# Nanobody design against an antitoxin Xre-like domain

The target was an antitoxin Xre-like helix-turn-helix domain-containing protein from Cellvibrio.

Target sequence: MSLLAATIKQQSSSAFTPEHARAALQWLHKMSGADYWNLAVEEQAELLGGIPKRTYHEWKRRALAGEAVELSRDTLERLSLLLGIAKALQIIAPAERAELAYRWFTTPNQNPVFQGLSPKDYAIARGSIEALYTVRRYYDAARG

Starting nanobody, numbered sequentially along the chain: EVQLVESGGGLVQAGGSLRLSCVASGIIVSKSAIAWYRQPPGNERDWVATIYRSRLAYADSVKGRFTVSRDNAKNTLYLQMNSLEPEDTATYYCWDLKNNIWGQGTLVTVSS

Co-folded model of the target and the binder:
């Protein structure tokens, strides 16, 4: 679990600051790497609500430069859901098989709710924040 | 504005083949997740297959017999149904996952 995720949880406030947004975007950039979720930039933008390409590139540029970024409540809620999904997967994965936490999000899931898609592709294909809640609830239930 | 229109249904004997079409407008099928569903008489809709970009997925009941493809120039999806069985009798629908839009369906009847 990244320091960012722990910091966000510890604050337990609904108020999001530009510094929290920056850190969440940095986290998503790292998580999008080939060894993790392996997300194309377009997929990242779609998960955040279908953000225009130019806007998302600017957010990413600022976040990686250490600058604060102001995001809408919808975008922040989507980032929070993605962090929660990542954490839930980390909890579920066997300690000796940590890579499964990353693979499960991007591998086709047999549960009918995903209609033959991976949870990632399901969320992107649906595009709604409700799809991210569906994925989050699925993994919360899998934790027991 | 999004519209899906299925066609190609009809009466076919067991063991036969049929190709269904789903013509889309208001979306680009090559960038969309679209699923085929079927509703047997008196039953609920069952998932049949999904296509999204390079991902193809099929329900176990149709694997090896049904194939989804698309023609991007015509903005059309196809469902090729081979080795048809009476249990495949249903109204077939295509469904756009993002916009939650269903077509009106096309009836397939497989006689023994």
């Amino acid at each position: 679990m990244s320091l960012l995720a722990a910091t966000i949880k510890q604050q337990s406030s609904s108020a999001f600051t530009p510094e929290h947004a920056r850190a969440a975007l940095q986290w998503l950039h790292k998580m999008s790497g080939a060894d993790y979720w392996n997300l194309a930039v377009e997929e990242q933008a779609e998960l955040l609500g279908g953000i225009p390409k130019r806007t998302y590139h600017e957010w990413k540029r600022r976040a990686l430069a250490g600058e604060a970024v102001e995001l809408s409540r919808d975008t922040l809620e989507r980032l929070s859901l993605l962090l929660g999904i990542a954490k839930a997967l980390q909890i579920i994965a066997p300690a000796e098989r940590a890579e499964l936490a990353y693979r499960w999000f991007t591998t086709p899931n047999q549960n009918p709710v995903f209609q033959g898609l991976s949870p990632k592709d399901y969320a992107i294909a649906r595009g709604s924040i409700e799809a991210l809640y569906t994925v989050r609830r699925y993994y919360d239930a899998a934790r027991g | 504005e999004v519209q899906l229109v299925e066609s190609g249904g009809g009466l076919v004997q067991a063991g036969g083949s049929l190709r269904l079409s789903c013509v889309a407008s208001g979306i680009i099928v090559s960038k969309s997740a679209i699923a085929w569903y079927r509703q047997p008489p008196g039953n609920e809709r069952d998932w049949v297959a999904t296509i999204y970009r390079s991902r193809l997925a099929y329900a176990d009941s149709v694997k090896g017999r049904f194939t989804v493809s698309r023609d991007n120039a015509k903005n059309t999806l196809y469902l090729q149904m081979n080795s048809l069985e009476p249990e495949d009798t249903a109204t077939y629908y295509c469904w756009d996952l993002k916009n939650n839009i269903w077509g009106q369906g096309t009836l397939v009847t497989v006689s023994s």

All structures and binding outcomes here were predicted by computer, and none was measured.

## Round 1: leucine 97 to tyrosine

The binder's Leu97, in CDR3, lay against target Gln115. With tyrosine there, predicted affinity was higher, and this design became the parent. Tyr97 hydrogen-bonded to Gln115, contacted target Leu117, Tyr122, Ala125 and Arg126, and bonded to Arg126 through its backbone. The larger side chain probably filled space that leucine had left open.

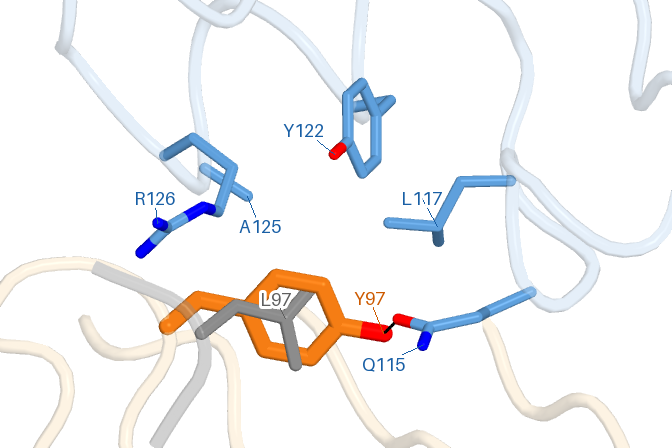
Leucine 97 to tyrosine near target Gln115, Tyr122 and Arg126, with the old side chain gray, the new one orange and target residues blue. Each close-up shows one of several predicted models, with close polar atoms joined by dashes; the description keeps to bonds found in a majority of the models.

## Round 2: arginine 55 to glycine

In CDR2, the parent's Arg55 rested on target Pro108 and Leu117. The predicted effect of glycine was strongly negative. No reliable binding arrangement emerged, plausibly because glycine had no side chain to cover those nonpolar residues.

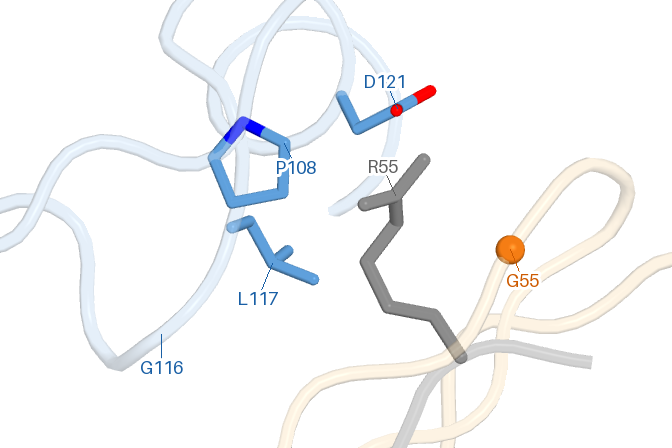
Arginine 55 to glycine near target Pro108 and Leu117.

## Round 3: tyrosine 52 to glycine, arginine 55 to histidine, tyrosine 97 to tryptophan, lysine 98 to arginine

The binder's Tyr52 touched target Asp121 and Ala125, Arg55 covered Pro108 and Leu117, Tyr97 spanned Gln115 to Arg126, and Lys98 formed a salt bridge with Glu46. Together, the changes were computed to be highly unfavorable. The complex was too uncertain to inspect, and no one change could be blamed.

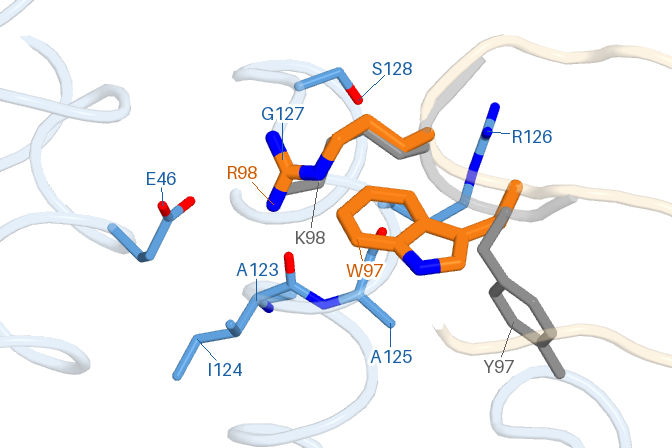
Tyrosine 97 to tryptophan and lysine 98 to arginine, overlaid on the parent's pose near target Glu46, Ala125 and Arg126.

## Round 4: threonine 50 to methionine, tyrosine 97 to glutamate

Both the binder's Thr50, in CDR2, and its Tyr97 touched target Leu117. Predicted affinity was far lower after the pair of changes. The model found no convincing placement; burying a carboxylate or crowding position 50 might have been responsible.

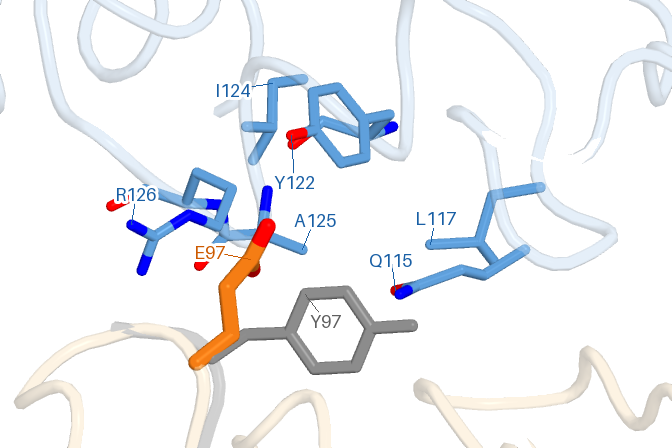
Tyrosine 97 to glutamate, overlaid on the parent's pose near target Leu117, Tyr122 and Arg126.

## Round 5: arginine 55 to leucine

Leucine replaced the binder arginine that lay across target Pro108 and Leu117. This was computed to be very unfavorable, and the binding geometry became uncertain. Hydrophobicity alone apparently could not replace arginine's reach and polar tip.

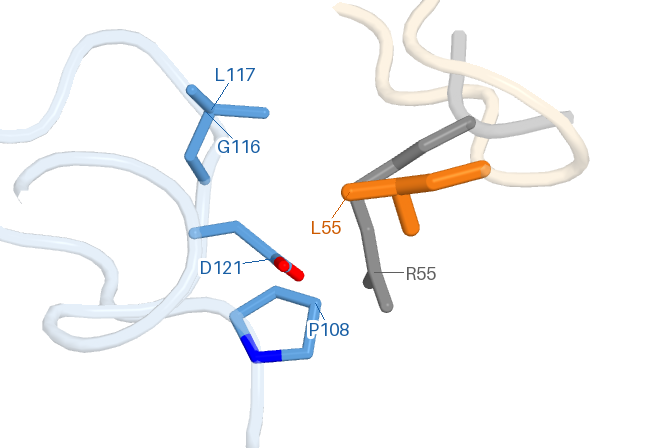
Arginine 55 to leucine near target Pro108, Gly116 and Leu117.

## Round 6: alanine 33 to tryptophan, threonine 50 to serine, arginine 55 to tyrosine, tyrosine 97 to leucine

The binder's Ala33, in CDR1, touched target Ala125, while Thr50, Arg55 and Tyr97 all met Leu117. The combined predicted effect was sharply negative. No dependable complex resulted. Tryptophan may have been too bulky, but the other changes also disturbed established contacts.

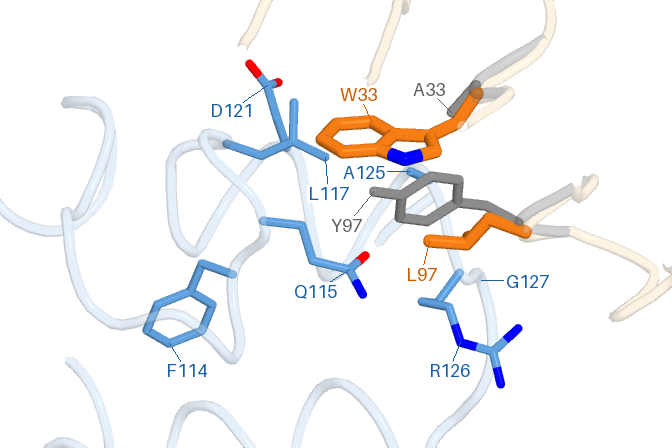
Tyrosine 97 to leucine and alanine 33 to tryptophan, overlaid on the parent's pose near target Leu117 and Ala125.

## Round 7: tyrosine 52 to leucine, tyrosine 97 to arginine

These two binder tyrosines shared target Ala125, with Tyr52 also touching Asp121 and Tyr97 reaching Arg126. Replacing both left predicted affinity much lower. The nanobody could not be placed reliably, perhaps because of lost ring packing or a positive charge beside Arg126.

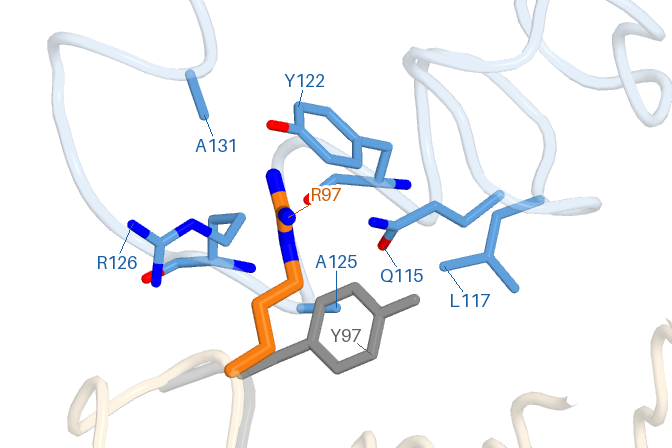
Tyrosine 97 to arginine, overlaid on the parent's pose near target Tyr122, Ala125 and Arg126.

## Round 8: alanine 33 to glycine, isoleucine 34 to leucine, arginine 53 to lysine, tyrosine 97 to methionine

The binder's Ala33 touched target Ala125, Ile34 had no consistent contact, Arg53 paired with Glu43, and Tyr97 lay between Gln115 and Arg126. The set was computed to be favorable, and all four changes passed into the new parent.

Met97 kept tyrosine's contacts except the hydrogen bond to Gln115. Lys53 paired with both target Glu43 and Asp121, although it approached the like-charged Lys120. Gly33 only grazed Ala125, and Leu34 still made no lasting contact. The extra salt bridge may have helped, but no change was tested alone.

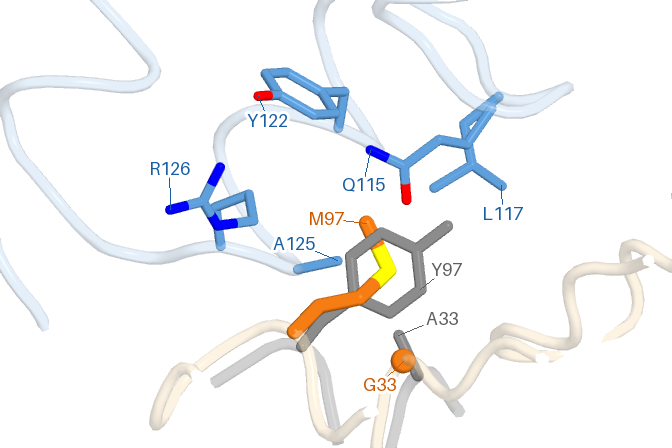
Tyrosine 97 to methionine and alanine 33 to glycine near target Leu117, Tyr122, Ala125 and Arg126.

## Round 9: tyrosine 52 to phenylalanine, leucine 56 to arginine

The parent's Tyr52 now lay on target Leu117, Asp121 and Ala125, while Leu56, also in CDR2, had no regular partner. The predicted effect was positive, making this variant the parent. Phe52 added target Ile124 to those contacts, and Arg56 found no steady partner. Losing the hydroxyl may have let the ring settle against the helix, though an indirect contribution from Arg56 remained possible.

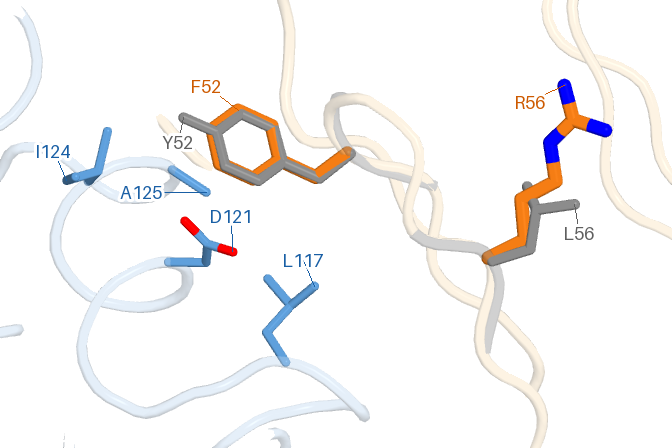
Tyrosine 52 to phenylalanine and leucine 56 to arginine, with target Leu117, Asp121, Ile124 and Ala125.

## Round 10: phenylalanine 52 to tyrosine, methionine 97 to leucine

The binder's Phe52 covered target Leu117, Asp121, Ile124 and Ala125, and Met97 touched Leu117, Tyr122, Ala125 and Arg126. Restoring both starting residues gave lower predicted affinity. Tyr52 lost Leu117 and Ile124; Leu97 gained Gln115 but lost Leu117, Tyr122 and the backbone bond to Arg126. Thinner nonpolar packing was the likely cost.

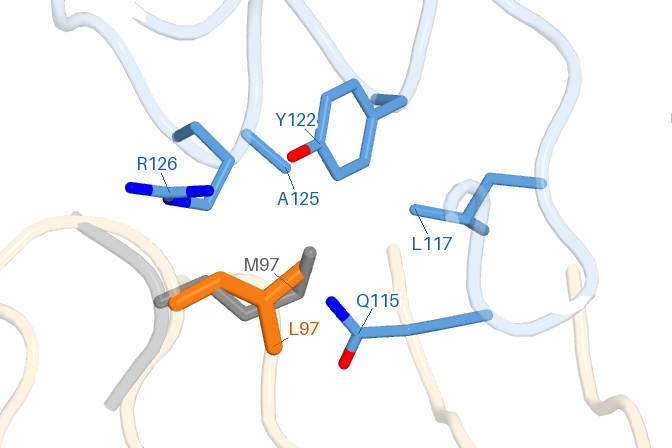
Methionine 97 to leucine near target Gln115, Leu117, Tyr122 and Arg126.

## Round 11: arginine 55 to glutamine

Besides touching target Pro108 and Leu117, this parent's Arg55 hydrogen-bonded to the Gly116 backbone. Glutamine was computed to be unfavorable. It kept Leu117 and bonded to target Asp121, but lost Pro108 and Gly116, probably for lack of reach.

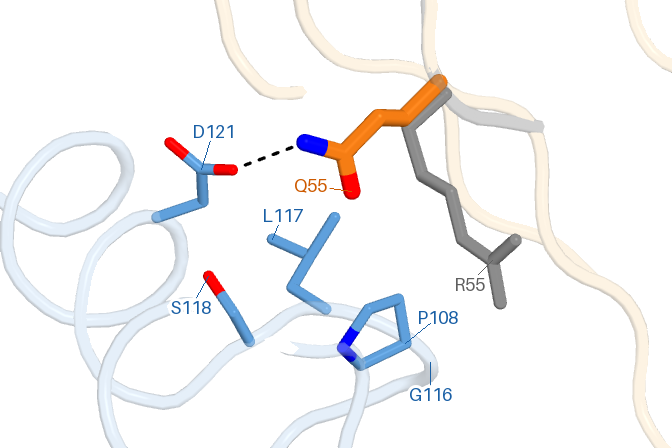
Arginine 55 to glutamine near target Pro108, Gly116, Leu117 and Asp121.

## Round 12: glycine 33 to proline, phenylalanine 52 to glycine, alanine 57 to glycine, asparagine 100 to aspartate

The binder's Gly33 skimmed target Ala125, Phe52 lay on the same helix, Ala57 touched Gly116, and Asn100 had no stable contact. Predicted affinity was far lower with these changes. No trustworthy pose remained. Removing the ring was a plausible cause, though proline could also have distorted CDR1.

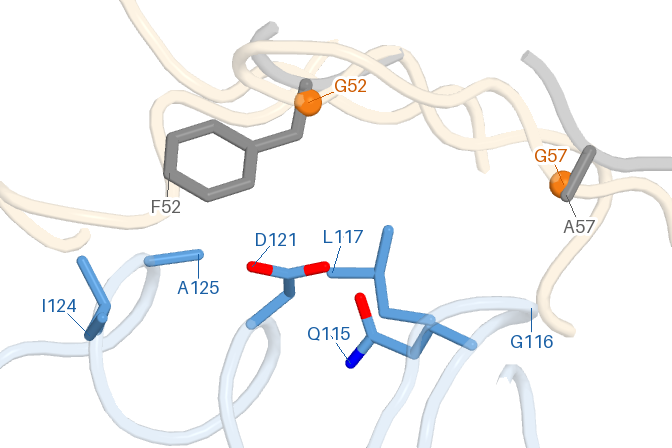
Phenylalanine 52 to glycine and alanine 57 to glycine, with target Gly116, Leu117, Ile124 and Ala125.

## Round 13: alanine 35 to serine, threonine 50 to isoleucine, lysine 53 to arginine, arginine 55 to tyrosine

The binder's Ala35 brushed target Gln115, and Thr50 bonded to that residue's backbone. Lys53 bridged Glu43 and Asp121, while Arg55 met Pro108, Gly116 and Leu117. The predicted effect was markedly negative.

Ser35 gained a hydrogen bond to Gln115, and Tyr55 preserved arginine's contacts. However, Ile50 had no hydroxyl to bond with the Gln115 backbone, and Arg53 lost Asp121. These losses may have mattered, but the contacts did not fully explain so large a drop.

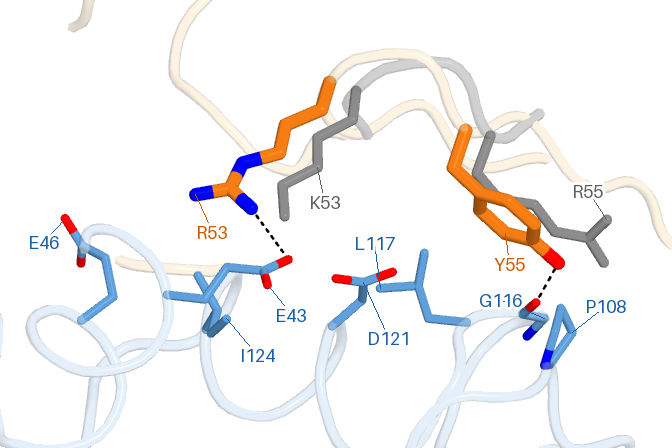
Lysine 53 to arginine and arginine 55 to tyrosine near target Glu43, Pro108, Gly116 and Asp121.

## Round 14: glycine 33 to alanine, arginine 55 to isoleucine

The binder's Gly33 scarcely met target Ala125, whereas Arg55 engaged Pro108, Gly116 and Leu117. The pair was computed to be unfavorable. Ala33 rested on Ala125, but Ile55 reached only Leu117 and Asp121, and the binder's Phe52 and Met97 both lost Leu117. Shortening residue 55 may again have been costly.

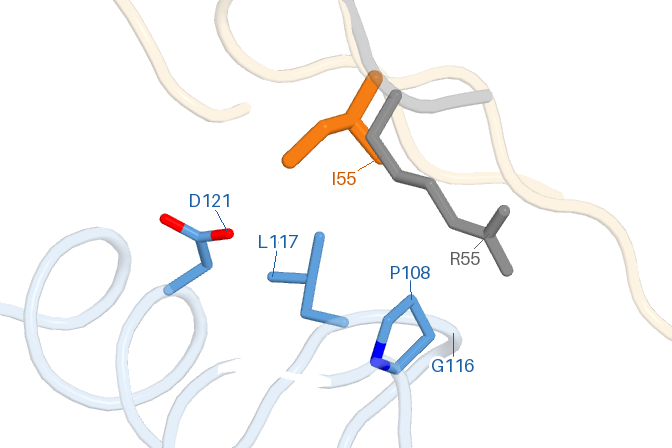
Arginine 55 to isoleucine near target Pro108, Gly116, Leu117 and Asp121.

## Round 15: phenylalanine 52 to arginine, alanine 57 to valine

The binder's Phe52 covered a largely nonpolar patch around target Ile124, and Ala57 sat against Gly116. For the double change, predicted affinity was much lower. The model could not settle on a complex. Charge on that patch or crowding at Gly116 could have contributed.

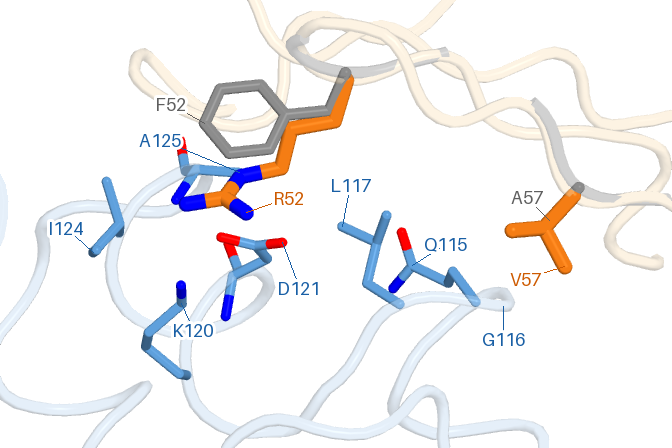
Phenylalanine 52 to arginine and alanine 57 to valine, overlaid on the parent's pose near target Gly116 and Ile124.

## Round 16: phenylalanine 52 to tyrosine, tryptophan 95 to glutamine

The binder's Phe52 touched target Leu117, Asp121, Ile124 and Ala125, and Trp95, in CDR3, touched Gln115 and Arg126. The predicted effect was roughly neutral, and the parent was kept. Tyr52 lost Ile124, Gln95 traded packing for a hydrogen bond to Gln115, and the binder's Lys53 lost Asp121 but also left the repulsive Lys120. Gains and losses may have balanced.

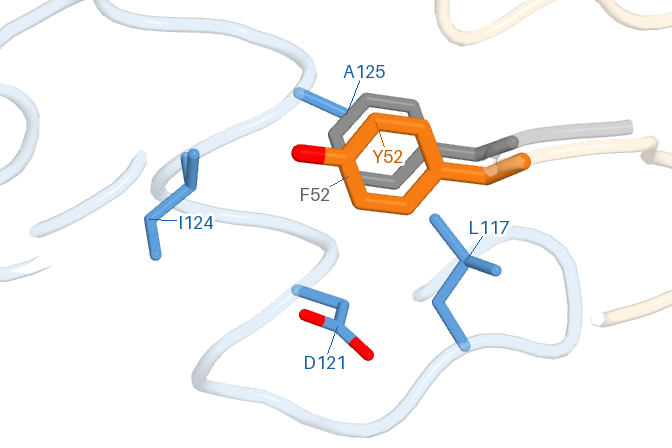
Phenylalanine 52 to tyrosine near target Leu117, Asp121, Ile124 and Ala125.

## Round 17: phenylalanine 52 to glutamate

Glutamate replaced the binder ring lying on target Leu117, Asp121, Ile124 and Ala125. The change was computed to be strongly unfavorable. Glu52 kept only Ala125, and the binder's Lys53 lost both salt bridges, although Arg55 gained one with Asp121. A carboxylate probably suited neither the nonpolar patch nor the neighboring aspartate.

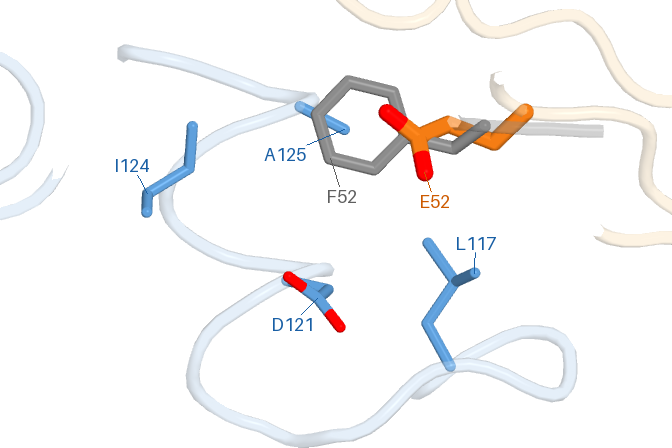
Phenylalanine 52 to glutamate near target Leu117, Asp121, Ile124 and Ala125.

## The final design and the target's preferences

The round 9 design was the best overall, with a confidently modelled interface and far higher predicted affinity than the start. It carried Gly33, Leu34, Phe52, Lys53, Arg56 and Met97.

Final sequence: EVQLVESGGGLVQAGGSLRLSCVASGIIVSKSGLAWYRQPPGNERDWVATIFKSRRAYADSVKGRFTVSRDNAKNTLYLQMNSLEPEDTATYYCWDMKNNIWGQGTLVTVSS

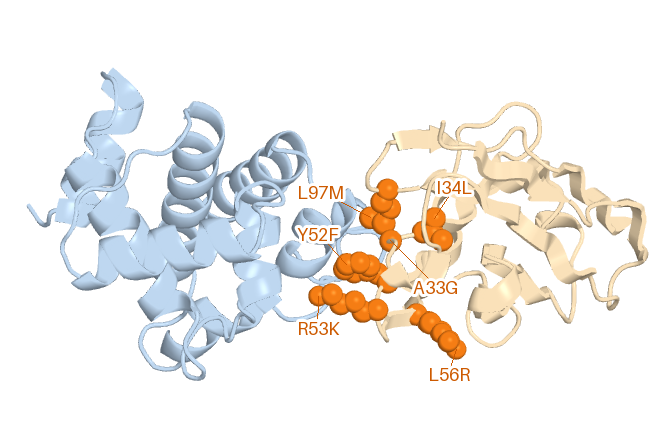
The final complex, with the target pale blue, the binder pale orange and side chains differing from the start as orange spheres.

The predictions favored covering the target's Gln115–Leu117 loop and the following helix. That meant an aromatic ring at binder position 52, phenylalanine or perhaps tyrosine, and methionine or tyrosine at 97 to reach target Leu117 and Tyr122. Position 55 did best with arginine, which reached target Pro108 and the Gly116 backbone.

Around this core, the binder's Lys53 and Lys98 complemented target Glu43, Asp121 and Glu46. Its Tyr37 and Thr50 hydrogen-bonded to target Gln115, while Trp47 and the small Ala57 lay against Gly116. Position 95 appeared to tolerate glutamine in place of tryptophan.

The clearest things to avoid were shortening binder residue 55 and putting a negative charge at 52. On weaker evidence from combined changes, the predictions also disfavored charge at 97, other nonaromatic residues at 52, bulk at 33 or 57, and replacing Thr50.